Editing an antibody Fv against a Hyphomicrobiales DUF930 protein

A glutamate in a short loop between helices, with a leucine on one side and a proline on the other, marks this site on the DUF930 domain-containing protein from Hyphomicrobiales. All structures and outcomes described here come from computational prediction, and none has been measured.

Target sequence: MPHISAAPATLLLALVALSAGGLTAAQARSADDQMMRLEPSERIEQVCNTRAMGEVQRGQKGMHPDELVAYAYRDPVVKGAKINAPGAAVRSGGTWYHMAYECETAHEGLDVTRFHYTLGAAIPTSEWGAHYLVGQ

Starting Fv: VH: EVQLVQSGAEVKKPGASVKVSCKASGYGSDFPLVHWVRQAPGQGLEWIGGILPLLNIKFYRRKFQGRVTMTADTSTSTVYMELSSLRSEDTAVYYCAREGDKGNDLGYWGQGTLVTVSS VL: DVQVTQSPSSLSASVGDRVTITCRSSESVTQNNGITLFSWYLHKPGKAPQLLIYEVSKRGSGVPDRFSGSGSGTDFTLTISSLQPEDFATYYCQQLKNKFRTFGQGTKVEIK

The two are predicted to dock like this:
């Protein structure tokens, strides 16, 4: 596991995020601590995948995403603190949908500062196996 | 002292699924990042993926994406790894492992669970 | 995927010998921030693997001083300065970069 130190900035951001987000201070520090144990590119992908599912739920009536595969159709590209996932897939209600997203992060990948997505068509079940997509 | 205790050996037929459990003892419901690693007979170690239970984050080696599902029950400090569409090459000892106390690499390991896939 | 190749595949040595095992990755595993997530494990039949070295050269908890690690870029070395009877085992290197956690194929150390 990487020895990415829990920099003072990380601790300060966790405390600020907790005040804005409604979590206790201990819960916010534990969450940031655990995210920091992920390898940096994985951390960026995971925080952005989480944001992507939330944005789909907020922006698409009746959607309740429970899984996202960022590399279903194309590998995402991580450059610095940014990720572009043009070939993603997101699952809601037992159906997978095409998705593309762009995501920018800050604070060593702990926070999302910019997010944009497009949601595409439902993916035929015949394609799921070839693209690592699993039914519910 | 942290201990990881895994469920017992399993024998499965090709095409079936297996679900292996890994229970942590020695600390409460705060279950850190847990990885799964396997070793087939005569082979080296192979990383399968990991789960971060508090944030419900799962990440898998691409070769296993679509066949593996990792879940956690924080109330019992237990993580699970389910592998589906089993093949004979999935015969292996499966280990759960977590980071050591100082955030170093995989410092605590379960005892291993033998999964045998045979017709 | 980053591949990691160990050598030798096996070796025999006597108690007290200095043993060196090497690993080569197919590409540099040093991250942009200068940190190299490279580890060594010991594995005995019937037992769980044991962490020996992490971050190239840091010893895991309880690991004796005779184990040391070094290297950078693509080339990494585990050294056992004075082999003990309990060091009979298979040794694995492991890298972690760009989400890939990859073990070498193993080096079996047999004591004469």

The prefixes H: and L: mark the binder's heavy and light chains, and numbered residues without a prefix belong to the target. Numbering is sequential along each chain. At the start, CDR-L3 meets the loop glutamate, Glu39, while hydrophobic CDR-H2 side chains lie against Gln34, Met35 and Leu38. Each variant is made from the best design so far, called the parent, and compared with it.

1. What does L:Leu96 to Tyr, in CDR-L3, do? Result: The variant is predicted to bind worse. Leucine rests against Glu39, whereas tyrosine finds no steady contact. The binder shifts, and the backbones of L:Asn98 and L:Lys99 lose their hydrogen bonds to Glu39, though the latter gains one to Glu42. The larger ring may fit poorly here.

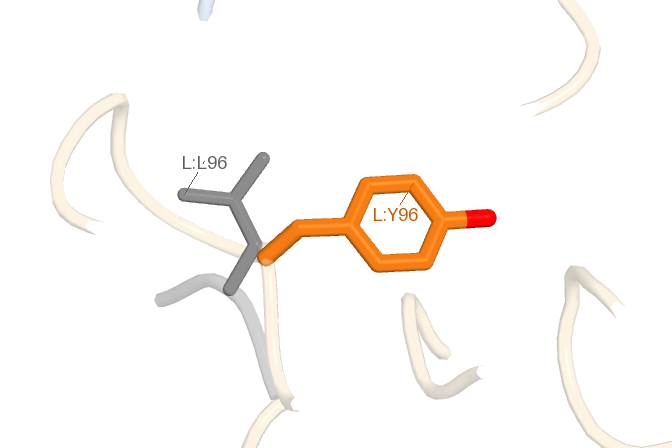
L:Leu96 to Tyr, with the old binder laid onto the new pose, the old side chain gray and the new one orange; target residues, otherwise blue, are too distant to be drawn. In every panel, a dashed line is a polar contact in that particular model; some don't hold up in repeat predictions, and the text doesn't count them.

2. How does L:Lys99 to Gly, in the same loop, fare? Result: It comes out behind in the prediction. Lysine lies along Ser41, Glu42 and Glu45, forms a salt bridge with Glu45 and hydrogen-bonds to Glu39 through its backbone. Glycine only grazes Glu39 and Glu42, so this parent probably misses the side chain's reach and charge.

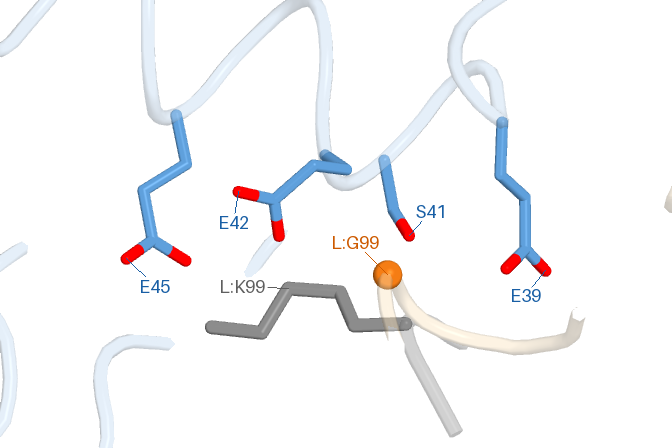
L:Lys99 to Gly, with target Glu39, Ser41, Glu42 and Glu45.

3. What about L:Lys99 to Asn? Result: The modelled interface deteriorates. Asparagine keeps the backbone bond to Glu39 and hydrogen-bonds to Glu42 and Glu45, but gives up the salt bridge and the packing against Ser41 and Glu45. In this parent, a short neutral amide seems an incomplete substitute.

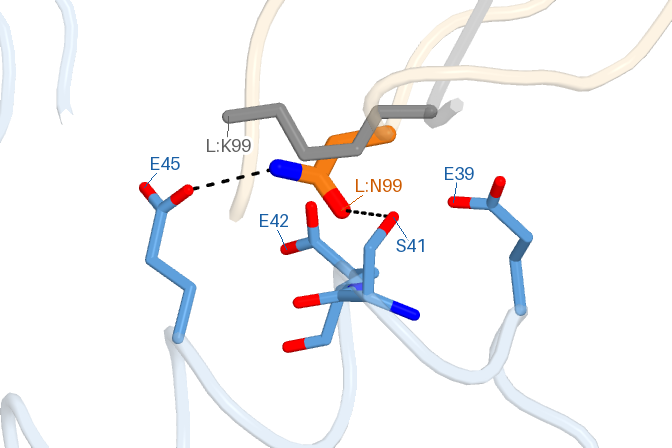
L:Lys99 to Asn, beside target Glu39, Ser41, Glu42 and Glu45.

4. What follows from the framework edit L:Tyr54 to His? Result: Predicted binding is about the same, and the parent stays. Neither ring makes steady contact with the target, which probably explains the indifference.

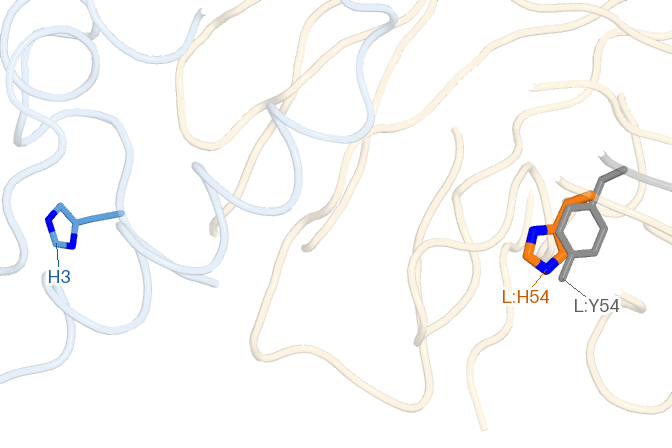
L:Tyr54 to His, with target His3.

5. How does L:Gln31 to Arg, in CDR-L1, affect the design? Result: The edit is predicted to diminish binding. Glutamine sits against Pro40, but arginine has no lasting partner, and L:Lys99 loses its packing against Ser41 and Glu45. A positive charge near an acidic surface apparently offers little unless it can settle against a carboxylate.

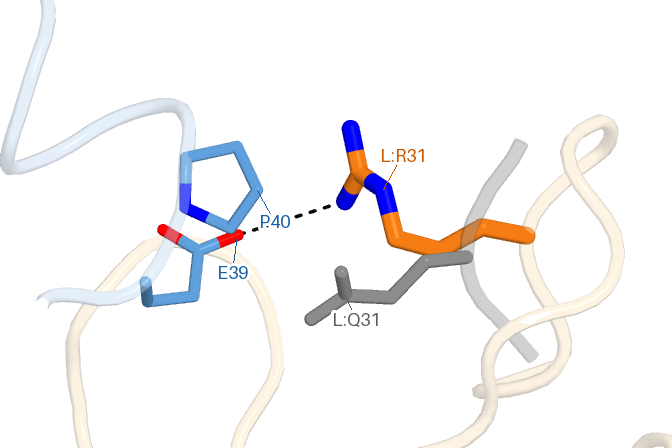
L:Gln31 to Arg, with target Glu39 and Pro40.

6. What happens with H:Glu99 to Gln, in CDR-H3? Result: The modelled interface improves, and this variant becomes the parent. Glutamate forms a salt bridge with Arg37, whereas glutamine hydrogen-bonds to that residue's backbone. H:Gly100 and H:Asn104 also gain hydrogen bonds to Arg37. Unlike a carboxylate, an amide can donate to a backbone carbonyl, and the resulting network may be worth more than the charge pair.

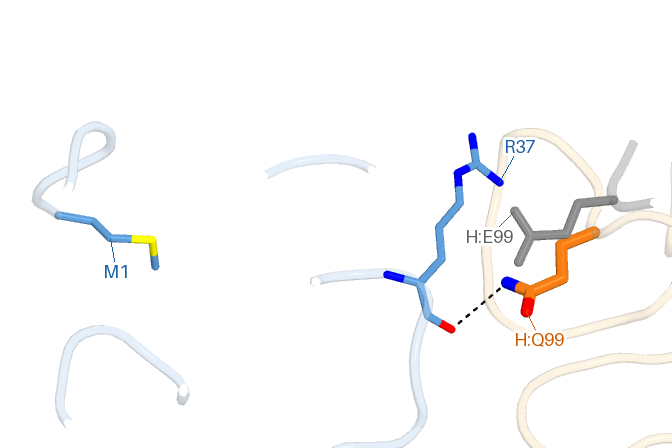
H:Glu99 to Gln, with target Met1 and Arg37.

7. How does H:Phe59 to Asn, in CDR-H2, compare? Result: It is predicted to bind better and is carried forward. Phenylalanine lies against Leu38 and Glu42; asparagine leaves Leu38 but stays against Glu42 and hydrogen-bonds to it. Meanwhile H:Leu52 picks up Leu38. A polar amide plausibly suits the neighbouring carboxylate better than a hydrophobic ring does.

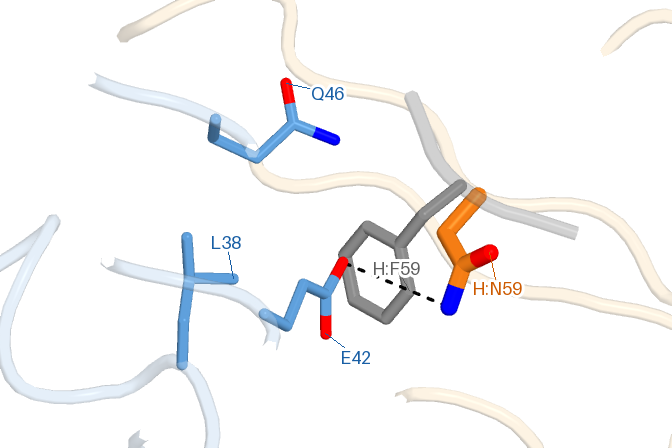
H:Phe59 to Asn, with target Leu38, Glu42 and Gln46.

8. What is the effect of L:Asn98 to Gly, in CDR-L3? Result: The variant comes out far behind in the prediction. The backbone hydrogen bond to Ser41 survives, so the direct contact does not explain the drop. Elsewhere, L:Gln31 leaves Pro40, L:Asn32 loses its bond to the Gly80 backbone, and H:Pro32 leaves Arg37. Glycine's flexibility may unsettle the surrounding loops.

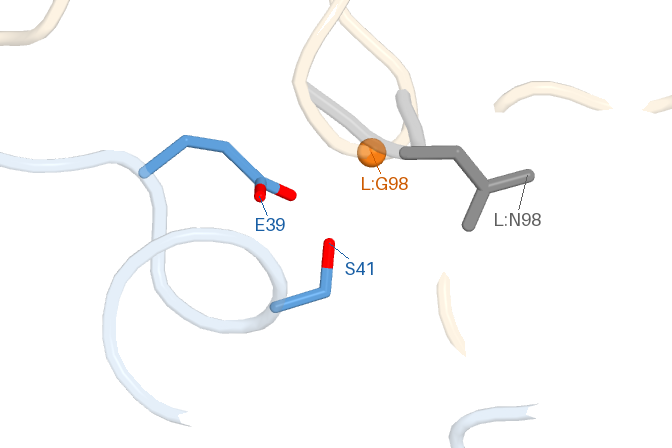
L:Asn98 to Gly, with target Glu39 and Ser41.

9. How does L:Lys99 to Gly fare on the present parent? Result: The prediction is about level, and the edit is not kept. The Glu45 salt bridge and the side-chain packing disappear, but this time the backbone bond to Glu39 holds. New hydrogen bonds from L:Gln31 to Ser41, and from L:Asn98 to Glu39 and Ser41, may compensate. The cost of an edit can depend on the rest of the binder.

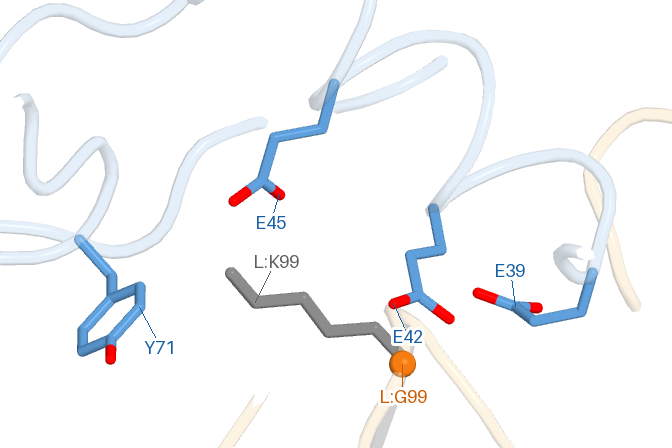
L:Lys99 to Gly, with target Glu39, Glu42, Glu45 and Tyr71.

10. And what does L:Leu96 to Tyr do on this parent? Result: It is again predicted to bind worse. Tyrosine now touches Glu39 and hydrogen-bonds to its backbone and to Glu42. However, the binder moves, separating H:Asn104 from Glu39 and L:Asn33 from Pro40, and breaking the bond between L:Asn32 and Gly80. Accommodating the ring seems to cost more than its hydrogen bonds return.

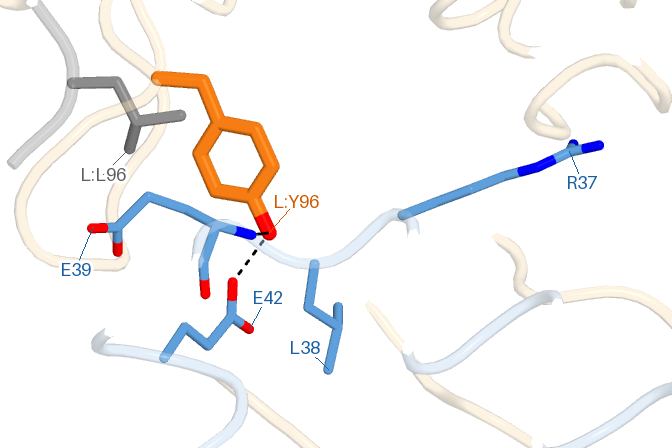
L:Leu96 to Tyr, with target Arg37, Leu38, Glu39 and Glu42.

11. Where does L:Lys99 to Arg leave the design? Result: The modelled interface is about as good as before, so the parent stands. Arginine reproduces lysine's backbone bond to Glu39, its salt bridge with Glu45 and its contacts with Glu42 and Tyr71. Either long, positive side chain appears to serve.

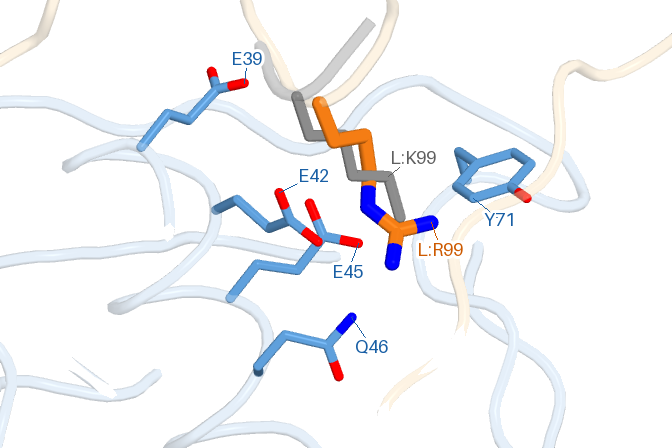
L:Lys99 to Arg, with target Glu39, Glu42, Glu45 and Tyr71.

12. What comes of L:Leu96 to His? Result: This edit is predicted to diminish binding. Histidine still meets Glu39, but H:Asn104 loses that residue, H:Leu33 loses Leu38, and H:Gln65 no longer hydrogen-bonds to Tyr71. As with tyrosine, a rigid, more polar ring may disturb the fit beyond its own position.

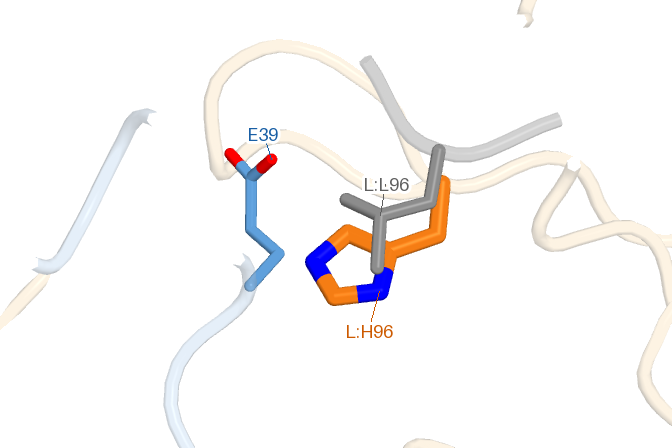
L:Leu96 to His, beside target Glu39.

13. What does H:Asn104 to Tyr, in CDR-H3, do? Result: It is predicted to boost binding, and the variant becomes the parent. Asparagine bonds to the Arg37 backbone and touches Glu39. Tyrosine trades that bond for contact along Arg37, Leu38, Glu39 and Pro40. The binder repositions, and L:Gln31 and L:Asn32 gain hydrogen bonds to Ser41, although some heavy-chain packing against Arg37 and Leu38 is lost. The broad ring probably covers this turn of the target better than a small amide can.

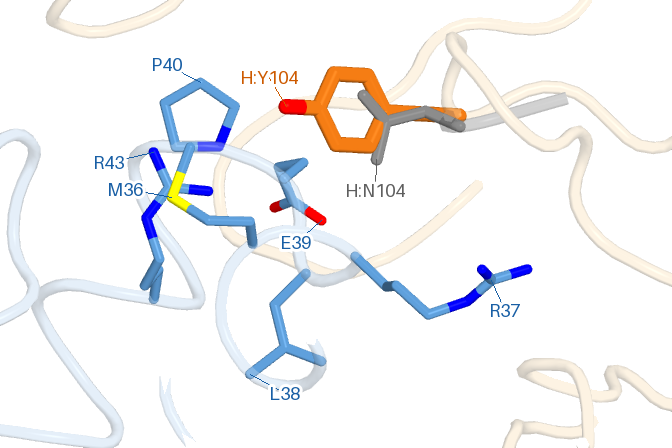
H:Asn104 to Tyr, with target Met36 through Pro40 and Arg43.

14. How does L:Asn32 to Tyr, in CDR-L1, compare? Result: It roughly ties with the parent in the prediction and is not adopted. Both side chains touch Pro40, Val78, Lys79 and Gly80. Tyrosine adds Ile44 and Ala81 but forfeits the hydrogen bonds to the Ser41 and Gly80 backbones, apparently an even exchange.

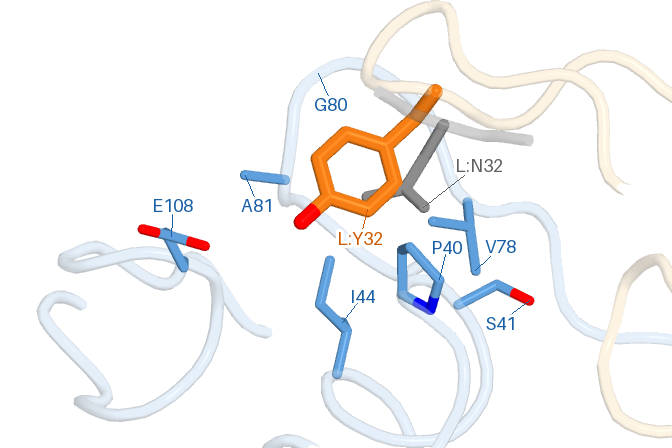
L:Asn32 to Tyr, with target residues including Pro40, Ser41, Ile44, Val78, Gly80 and Ala81.

15. What happens with H:Leu55 to His, in CDR-H2? Result: Predicted binding hardly moves, and leucine stays. Histidine keeps the contacts with Ala31 and Met35, drops Gln34 and adds a hydrogen bond to the Ala31 backbone. H:Leu52 and H:Ile57 gain contact with Met35, while L:Asn98 loses its bond to Ser41. The gains and losses seem to cancel.

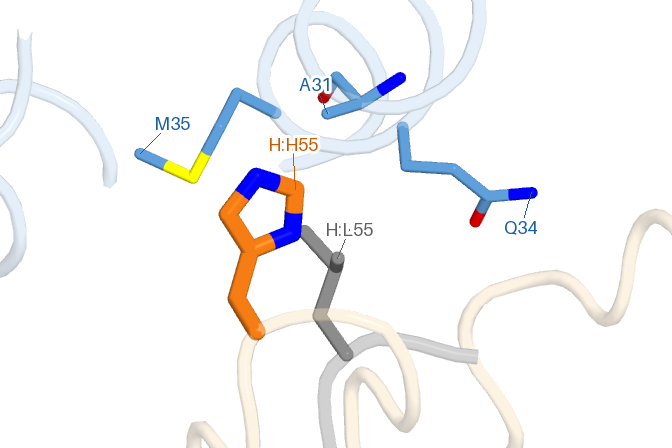
H:Leu55 to His, with target Ala31, Gln34 and Met35.

16. What is the effect of L:Leu96 to Arg? Result: The modelled interface deteriorates sharply. Arginine lies against Glu39, as leucine does, yet forms no salt bridge. L:Gln31 loses its hydrogen bonds to Ser41, and H:Leu33 leaves Arg37. Together with tyrosine and histidine, this suggests a space suited to a compact nonpolar side chain, despite the acidic neighbour.

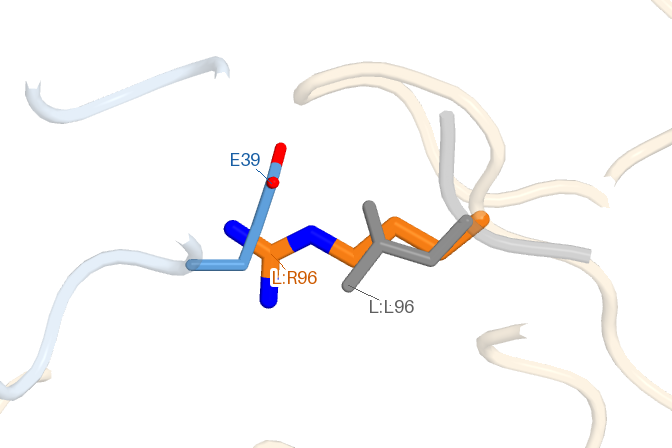
L:Leu96 to Arg, beside target Glu39.

The best design is variant 13, which combines H:Glu99 to Gln, H:Phe59 to Asn and H:Asn104 to Tyr. It is predicted to bind far better than the starting Fv, and its interface is modelled with confidence.

Final Fv: VH: EVQLVQSGAEVKKPGASVKVSCKASGYGSDFPLVHWVRQAPGQGLEWIGGILPLLNIKNYRRKFQGRVTMTADTSTSTVYMELSSLRSEDTAVYYCARQGDKGYDLGYWGQGTLVTVSS VL: DVQVTQSPSSLSASVGDRVTITCRSSESVTQNNGITLFSWYLHKPGKAPQLLIYEVSKRGSGVPDRFSGSGSGTDFTLTISSLQPEDFATYYCQQLKNKFRTFGQGTKVEIK

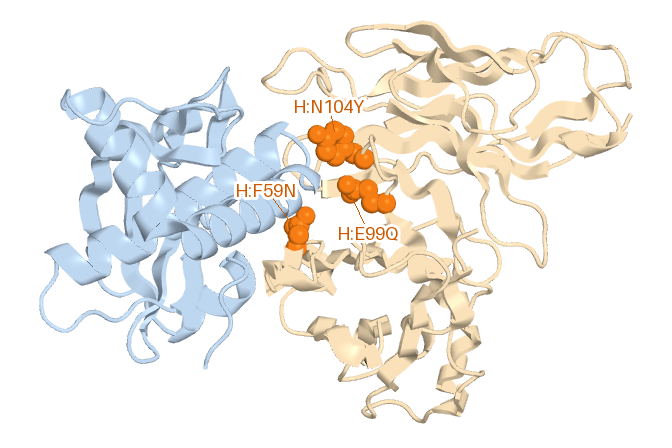
The whole final complex, with the target pale blue, the binder pale orange and the side chains that differ from the start as orange spheres.

The predictions favor a binder that surrounds the stretch from Arg37 to Ser41 with close packing and neutral hydrogen-bonding groups. In the heavy chain, that means an amide at H:99 for the Arg37 backbone and a tyrosine at H:104 to span Arg37 through Pro40. Asparagine is preferred to phenylalanine at H:59, although its Glu42 bond is not a steady feature of the final model. CDR-H2 leucines cover Ala31, Gln34, Met35 and Leu38, with histidine tolerated at H:55. Framework H:Arg62 pairs with Asp75, a contact that no edit tests.

In the light chain, the predictions favor leucine at L:96 against Glu39, glutamine at L:31 by Pro40 and Ser41, and asparagine at L:98. L:32 accepts asparagine or tyrosine. Lysine or arginine at L:99 pairs with Glu45, though the need for that charge depends on the parent. The changes to avoid are tyrosine, histidine or arginine at L:96, glycine at L:98 and arginine at L:31. Although the site is rich in glutamate, simply placing a positive charge nearby is not predicted to strengthen binding.